The surface covered by this nanobody combined a stretch of helix with neighbouring loops on the MPN domain of Bpro_0948, a UPF0758 protein from Polaromonas sp. Every structure and binding effect here was predicted by a model, and experiments might show otherwise.

Our target: LFSTPQAVRDYLQLQLGGRPHEIFAVLFLDSQHRLIALEELFRGTLTQTSVYPREVVVRALALNAASVVLAHNHPSGAATPSRADEALTQTLKSALALVDVRVLDHFVVTSTQAVSMAELGLL

Our starting nanobody: QLQLVESGGGLVQAGGSLRLSCTASGSTKRMGWFRQGPGKEREFVASIPVYGGNKYYVDSVKGRFTISRDNAKNTLYLQMNSLKSEDTAVYYCAATPLYSRESGLHWGKGTRVTVSS

Predicted complex (target, then binder):
Amino acid sequence: LFSTPQAVRDYLQLQLGGRPHEIFAVLFLDSQHRLIALEELFRGTLTQTSVYPREVVVRALALNAASVVLAHNHPSGAATPSRADEALTQTLKSALALVDVRVLDHFVVTSTQAVSMAELGLL
Amino acid sequence: QLQLVESGGGLVQAGGSLRLSCTASGSTKRMGWFRQGPGKEREFVASIPVYGGNKYYVDSVKGRFTISRDNAKNTLYLQMNSLKSEDTAVYYCAATPLYSRESGLHWGKGTRVTVSS
């Protein structure tokens, strides 16, 4: 049960910390916020991750997810969300809302941090 | 319930080496080490998948620490070389279970490492 942001941060750091390539991943959660699956949906270049909302929606529906937590790492070590990260978050939030799946947060993960976009007011 | 038991902590002089172990009571998918220094939040140190795939490290330990597993003994190791005073921390073993949808990580109780100058 992912009941606190710290539990999510620790999990994401184990899974994504120290990775040399930018990875976009989604934690798919059930209605009680239990983890159904973590899926790595895109491996990008060091500058930007491309993620198609259709792909995320397809997986959310296939897994019967009630909500998701979005995550990606910055191999550079800069934990500040980019404007592209904000734009992607809004696009996915809108697409998933149409199928009743909530985006609970988006974490930017480095080897030393996992930064919550929700806590920064960017969700 | 997956149980994780760490050992191998102790007092060591700067520049020295220490090897930590963690034995798991059941099957795991990914294991790793975290540490918590005095007055600090817990931080990621290293991770390794149980089968195939890459090891990953926090930048501050790259080249000095090596994570490994002995699958026959179901045991995770952390070889720590060229230790520095800033490596002083309680080191925790963490794992995701292989066959369970249990939330989050499972944690050991920790083993203390003190690096003296």

Numbering ran sequentially along each chain, without an antibody scheme. On the target's helix, Asp10 formed a salt bridge with binder Arg42, Tyr11 met binder Thr96 and Leu105, and Leu14 lay among several binder side chains. This starting design was our first lead.

## Design 1

Change: histidine in place of Tyr56, and leucine in place of both Arg101 and Gly104. Predicted effect on the binder's hold on the target: looser.

Binder His56 gained hydrogen bonds to target Arg19 and the Gly17 backbone but gave up target Pro20. Both leucines made new contacts, while binder Leu105 left target Leu14. The lost packing may have outweighed the gains.

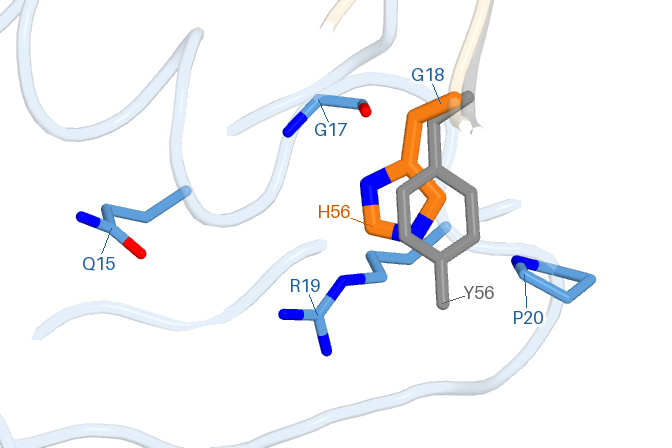
Histidine (orange) in place of Tyr56 (gray), with target residues including Gly17, Arg19 and Pro20 in blue. Throughout, dashed lines are the polar contacts of just the one model drawn; the text counts only contacts that most of the models share.

## Design 2

Within the binder, isoleucine in place of Met31, glutamate in place of Thr96 and methionine in place of Leu105 sharply decreased predicted affinity.

Binder Thr96 and Leu105 had rested against the target's helix; now the nanobody could not be placed reliably. A negative charge near target Tyr11 and Asp10 was a plausible cause, though never isolated.

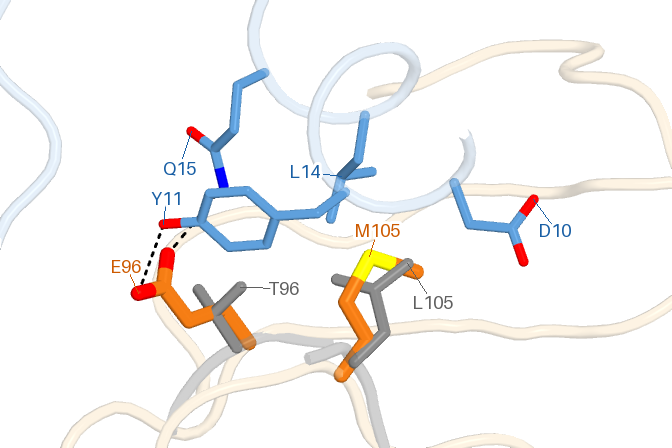
Methionine in place of Leu105 and glutamate in place of Thr96, with target Asp10, Tyr11 and Leu14.

## Design 3

For leucine in place of Arg30 and phenylalanine in place of Arg101, the model expected binding to fall.

Binder Leu30 kept arginine's packing but could not supply its hydrogen bond to the target's Leu14 backbone. Binder Phe101 reached target Phe2, Tyr11 and Leu35, but the nanobody shifted, and its Phe34 and Phe44 lost helix contacts, perhaps a poor exchange.

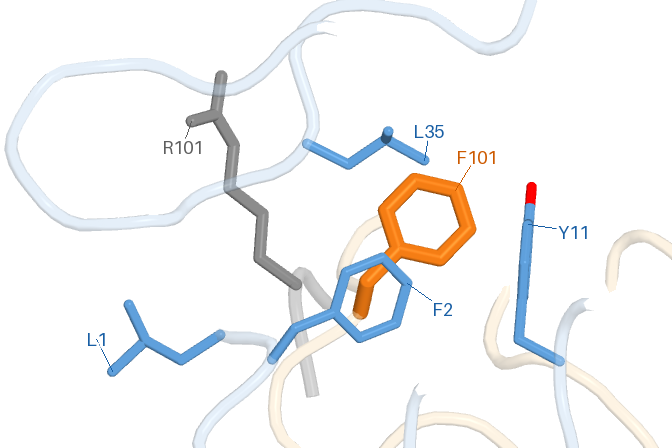
Phenylalanine in place of Arg101, the old binder overlaid on the new pose, with target Phe2, Tyr11 and Leu35.

## Design 4

Computed for leucine in place of Thr96 and valine in place of Arg101: weaker binding to the target.

Binder Leu96 reached target Leu14 as well as Tyr11, while Val101 stayed peripheral. Despite gains elsewhere, binder Phe34 lost target Asp10 and Gln13, suggesting a less comfortable seat on the helix.

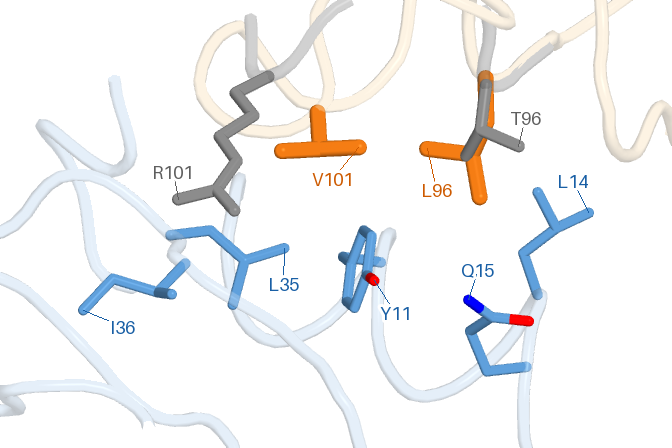
Leucine in place of Thr96 and valine in place of Arg101, with target Tyr11, Leu14 and Leu35.

## Design 5

Change: glycine in place of Arg101. Effect on the binder's modelled hold: looser.

The arginine had only brushed target Leu35 and Ile36, and glycine just grazed target Arg34. Yet binder Phe34, Phe44 and Ser47 each lost some helix packing, so the effect may have been indirect, through a more flexible loop.

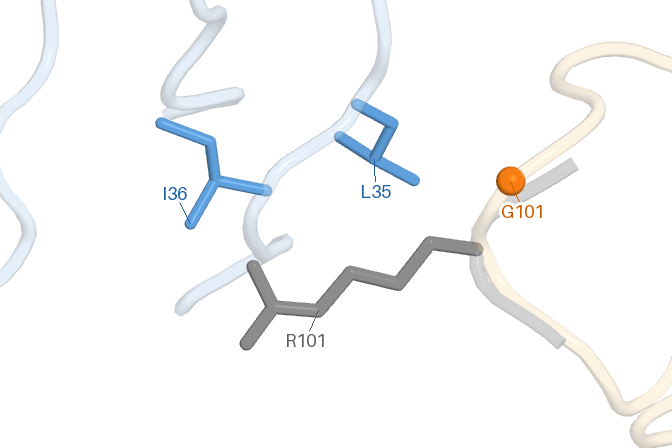
Glycine in place of Arg101, with target Leu35 and Ile36.

## Design 6

Within the binder, aspartate in place of Asn54 increased predicted affinity for the target.

Neither residue touched the target consistently, so the contacts did not explain the gain. This design became the current lead, carrying Asp54 forward.

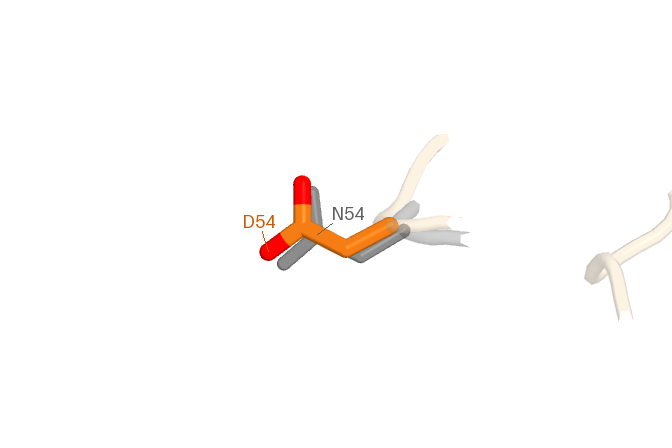
Aspartate in place of Asn54, with no target residue near enough to draw.

## Design 7

For serine in place of Glu102, the model expected binding to hold roughly steady.

In the current lead, binder Glu102 had a salt bridge with target Arg34 and a backbone hydrogen bond with target Leu1. Serine lost these, but binder Ser103 settled against target Leu1 and Phe2, possibly compensating. The mutation was not kept.

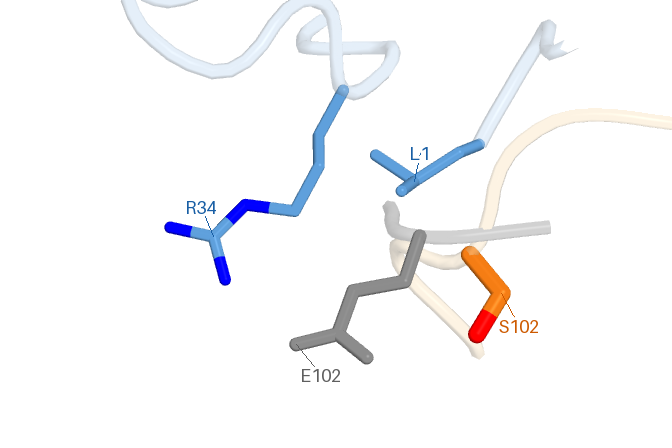
Serine in place of Glu102, with target Leu1 and Arg34.

## Design 8

Computed for proline in place of both Ser100 and Gly104, with glycine in place of Arg101: tighter binding.

Binder Gly104 had skimmed target Leu1, Phe2 and Tyr11, whereas proline's ring nestled against this hydrophobic patch. Binder Pro100 only brushed target Leu35, position 101 lost its backbone hydrogen bond to that residue, and binder Leu105 left target Leu14. Added packing and a stiffer loop may have outweighed those losses, but no mutation could be credited alone. All three entered the current lead.

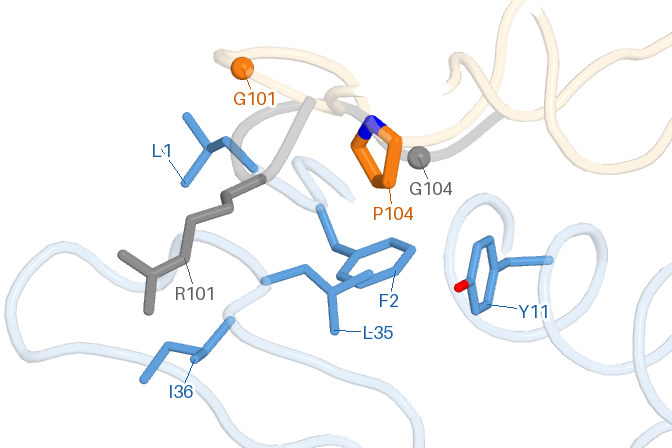
Proline in place of Gly104 and glycine in place of Arg101, with target Leu1, Phe2, Tyr11 and Leu35.

## Design 9

Change: tryptophan in place of Gly32. Predicted effect on the binder's hold: far looser.

Binder Gly32 had sat just within reach of target Leu14. With tryptophan, no dependable arrangement emerged, probably because there was no room for so large a side chain.

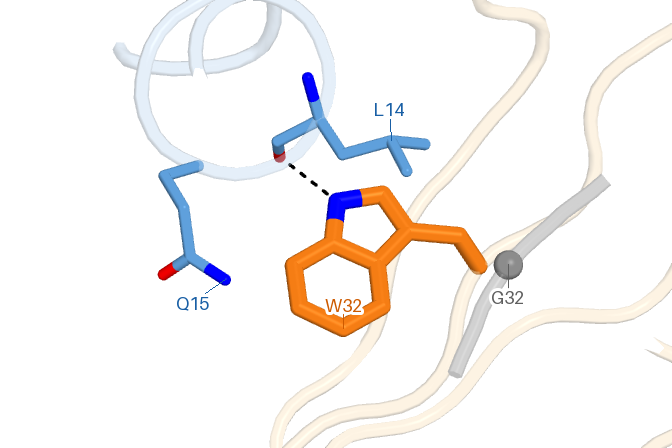
Tryptophan in place of Gly32, with target Leu14 and Gln15.

## Design 10

Within the binder, methionine in place of Arg30, tryptophan in place of Ser47 and tyrosine in place of Pro104 greatly decreased computed affinity.

All three original residues had contacted the target, Ser47 through a hydrogen bond to the target's Leu14 backbone. Crowding seemed possible, but the new placement was too uncertain to interpret.

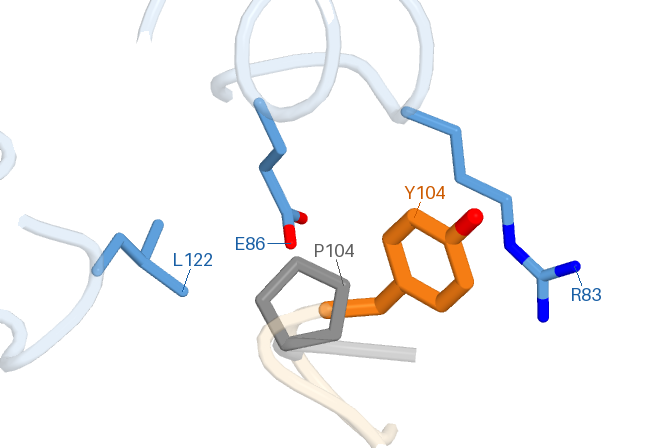
Tyrosine in place of Pro104, the old binder overlaid on the new pose, with target Arg83, Glu86 and Leu122.

## Design 11

For tyrosine in place of Leu105, the model expected binding to fall steeply.

Leucine had fitted against target Asp10 and Tyr11, and its replacement left no trustworthy picture of the complex. The longer, rigid aromatic side chain presumably did not suit that space.

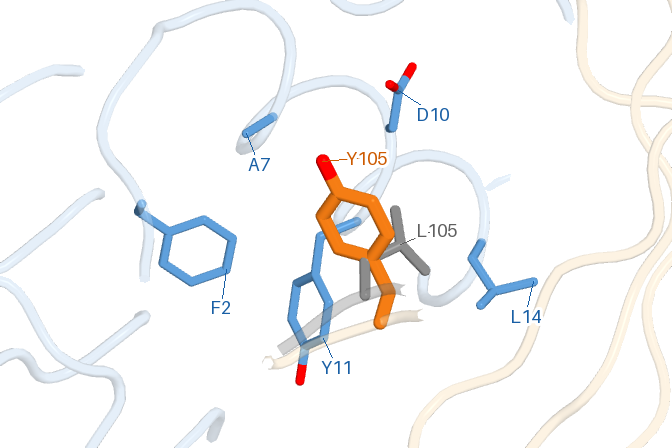
Tyrosine in place of Leu105, with target Asp10, Tyr11 and Leu14.

## Design 12

Computed for arginine in place of Lys29, aspartate in place of Glu102 and glycine in place of Pro104: much weaker binding.

Binder position 29 stayed off the interface, 102 lost its backbone hydrogen bond with target Leu1, and Gly104 only skimmed the patch proline had covered. Losing the proline was a likely contributor, although the mutations came together.

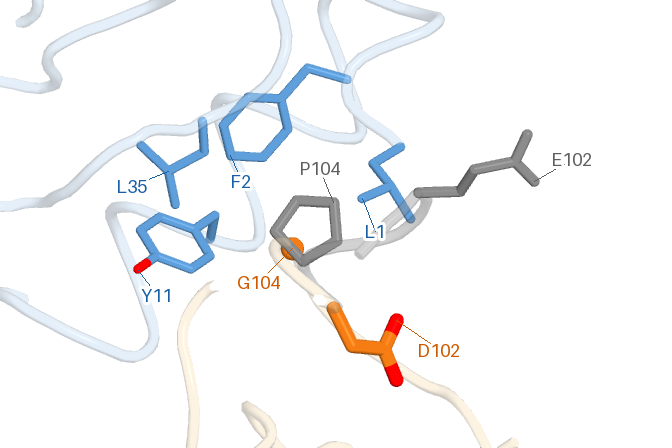
Glycine in place of Pro104 and aspartate in place of Glu102, with target Leu1, Phe2 and Tyr11.

## Design 13

Change: valine in place of Glu102. Expected effect on the binder's hold: neither clearly tighter nor looser.

The hydrogen bond with target Leu1 survived. It joined backbone to backbone, which may explain why such a different side chain was tolerated. The current lead stood.

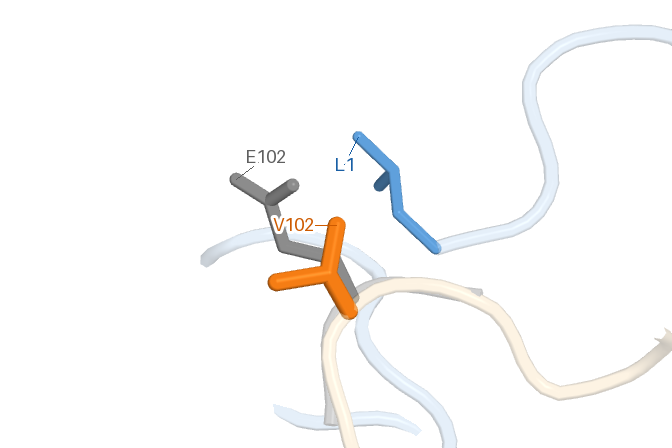
Valine in place of Glu102, with target Leu1.

## Design 14

Within the binder, serine in place of Tyr51 and aspartate in place of Glu102 increased modelled affinity.

Binder position 51 had no lasting target contact before or after, and Asp102 kept the backbone bond with target Leu1. The contacts offered no explanation, and neither mutation was tried alone. Both joined the current lead.

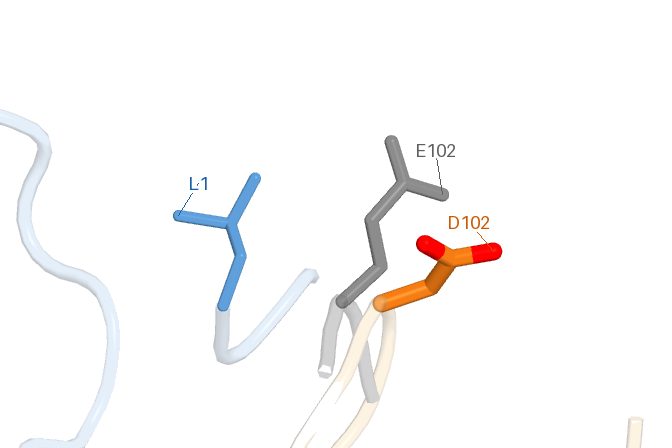
Aspartate in place of Glu102, with target Leu1.

## Design 15

For histidine in place of Arg30, the model expected binding to drop sharply.

Binder Arg30 had lain against target Leu14 and Gln15, near the like charge of target Arg19. Histidine kept that packing and added a hydrogen bond to Gln15, while binder Phe44 lost target Gly17. These modest differences did not account for so large a drop.

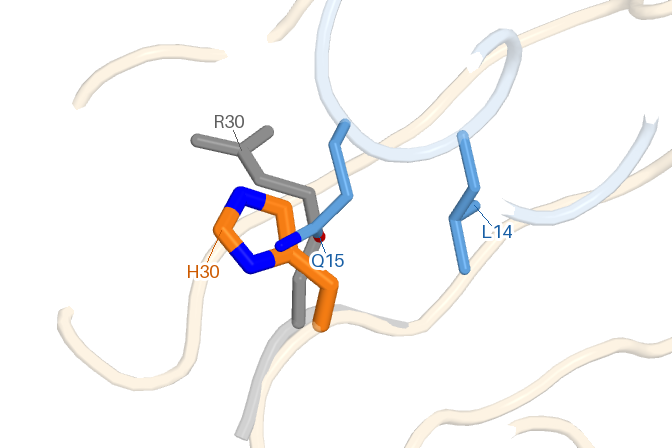
Histidine in place of Arg30, with target Leu14 and Gln15.

## Design 16

Computed for arginine in place of Lys29 and threonine in place of both Pro100 and Asp102: weaker binding.

Binder Arg29 and Thr100 made no stable target contact, and Thr102 lost the backbone bond with target Leu1. Binder Leu105 also left target Tyr11, and binder Phe44 left target Ser111. The loop may have become less well positioned.

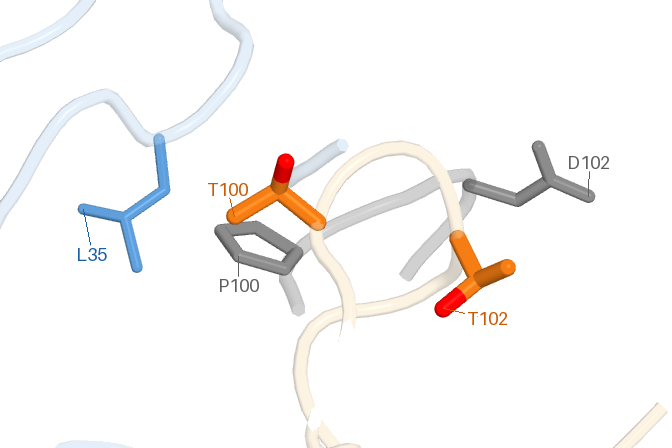
Threonine in place of both Asp102 and Pro100, with target Leu35.

## What this target wanted

The best overall was design 14, predicted to bind far better than the start, with a confidently modelled interface. It carried Ser51, Asp54, Pro100, Gly101, Asp102 and Pro104.

Its sequence: QLQLVESGGGLVQAGGSLRLSCTASGSTKRMGWFRQGPGKEREFVASIPVSGGDKYYVDSVKGRFTISRDNAKNTLYLQMNSLKSEDTAVYYCAATPLYPGDSPLHWGKGTRVTVSS

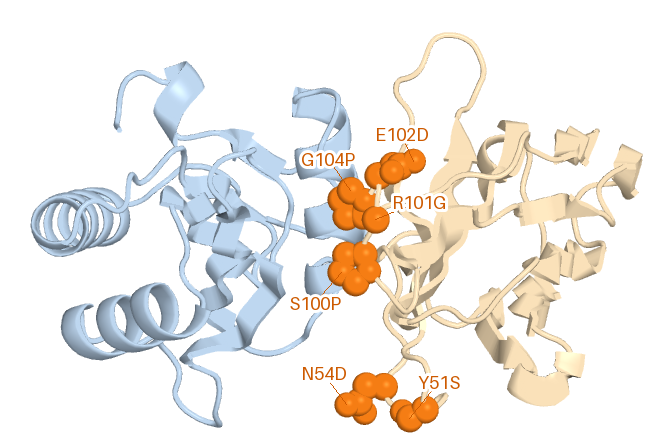
The final complex, with the target pale blue, the binder pale orange and side chains differing from the start as orange spheres.

The predictions favored a binder that covered the target's helix with aromatic Phe34, Phe44 and Trp107, compact Thr96 and aliphatic Leu105. Binder Arg42 supplied a positive charge for target Asp10, and binder Ser47 a small hydrogen-bonding group for the target's Leu14 backbone. Binder Tyr56 and Val58 covered nearby target loops. Several of these positions were never varied, so their preferences remained inferences from the structure.

The predictions also favored arginine at binder position 30, and a loop presenting Pro104 to target Leu1, Phe2 and Tyr11. Binder position 102 bonded through its backbone and tolerated different side chains. The things to avoid, by these predictions, were bulky aromatics at binder positions 32 and 105, and new contacts gained at the expense of the phenylalanines' packing on the helix.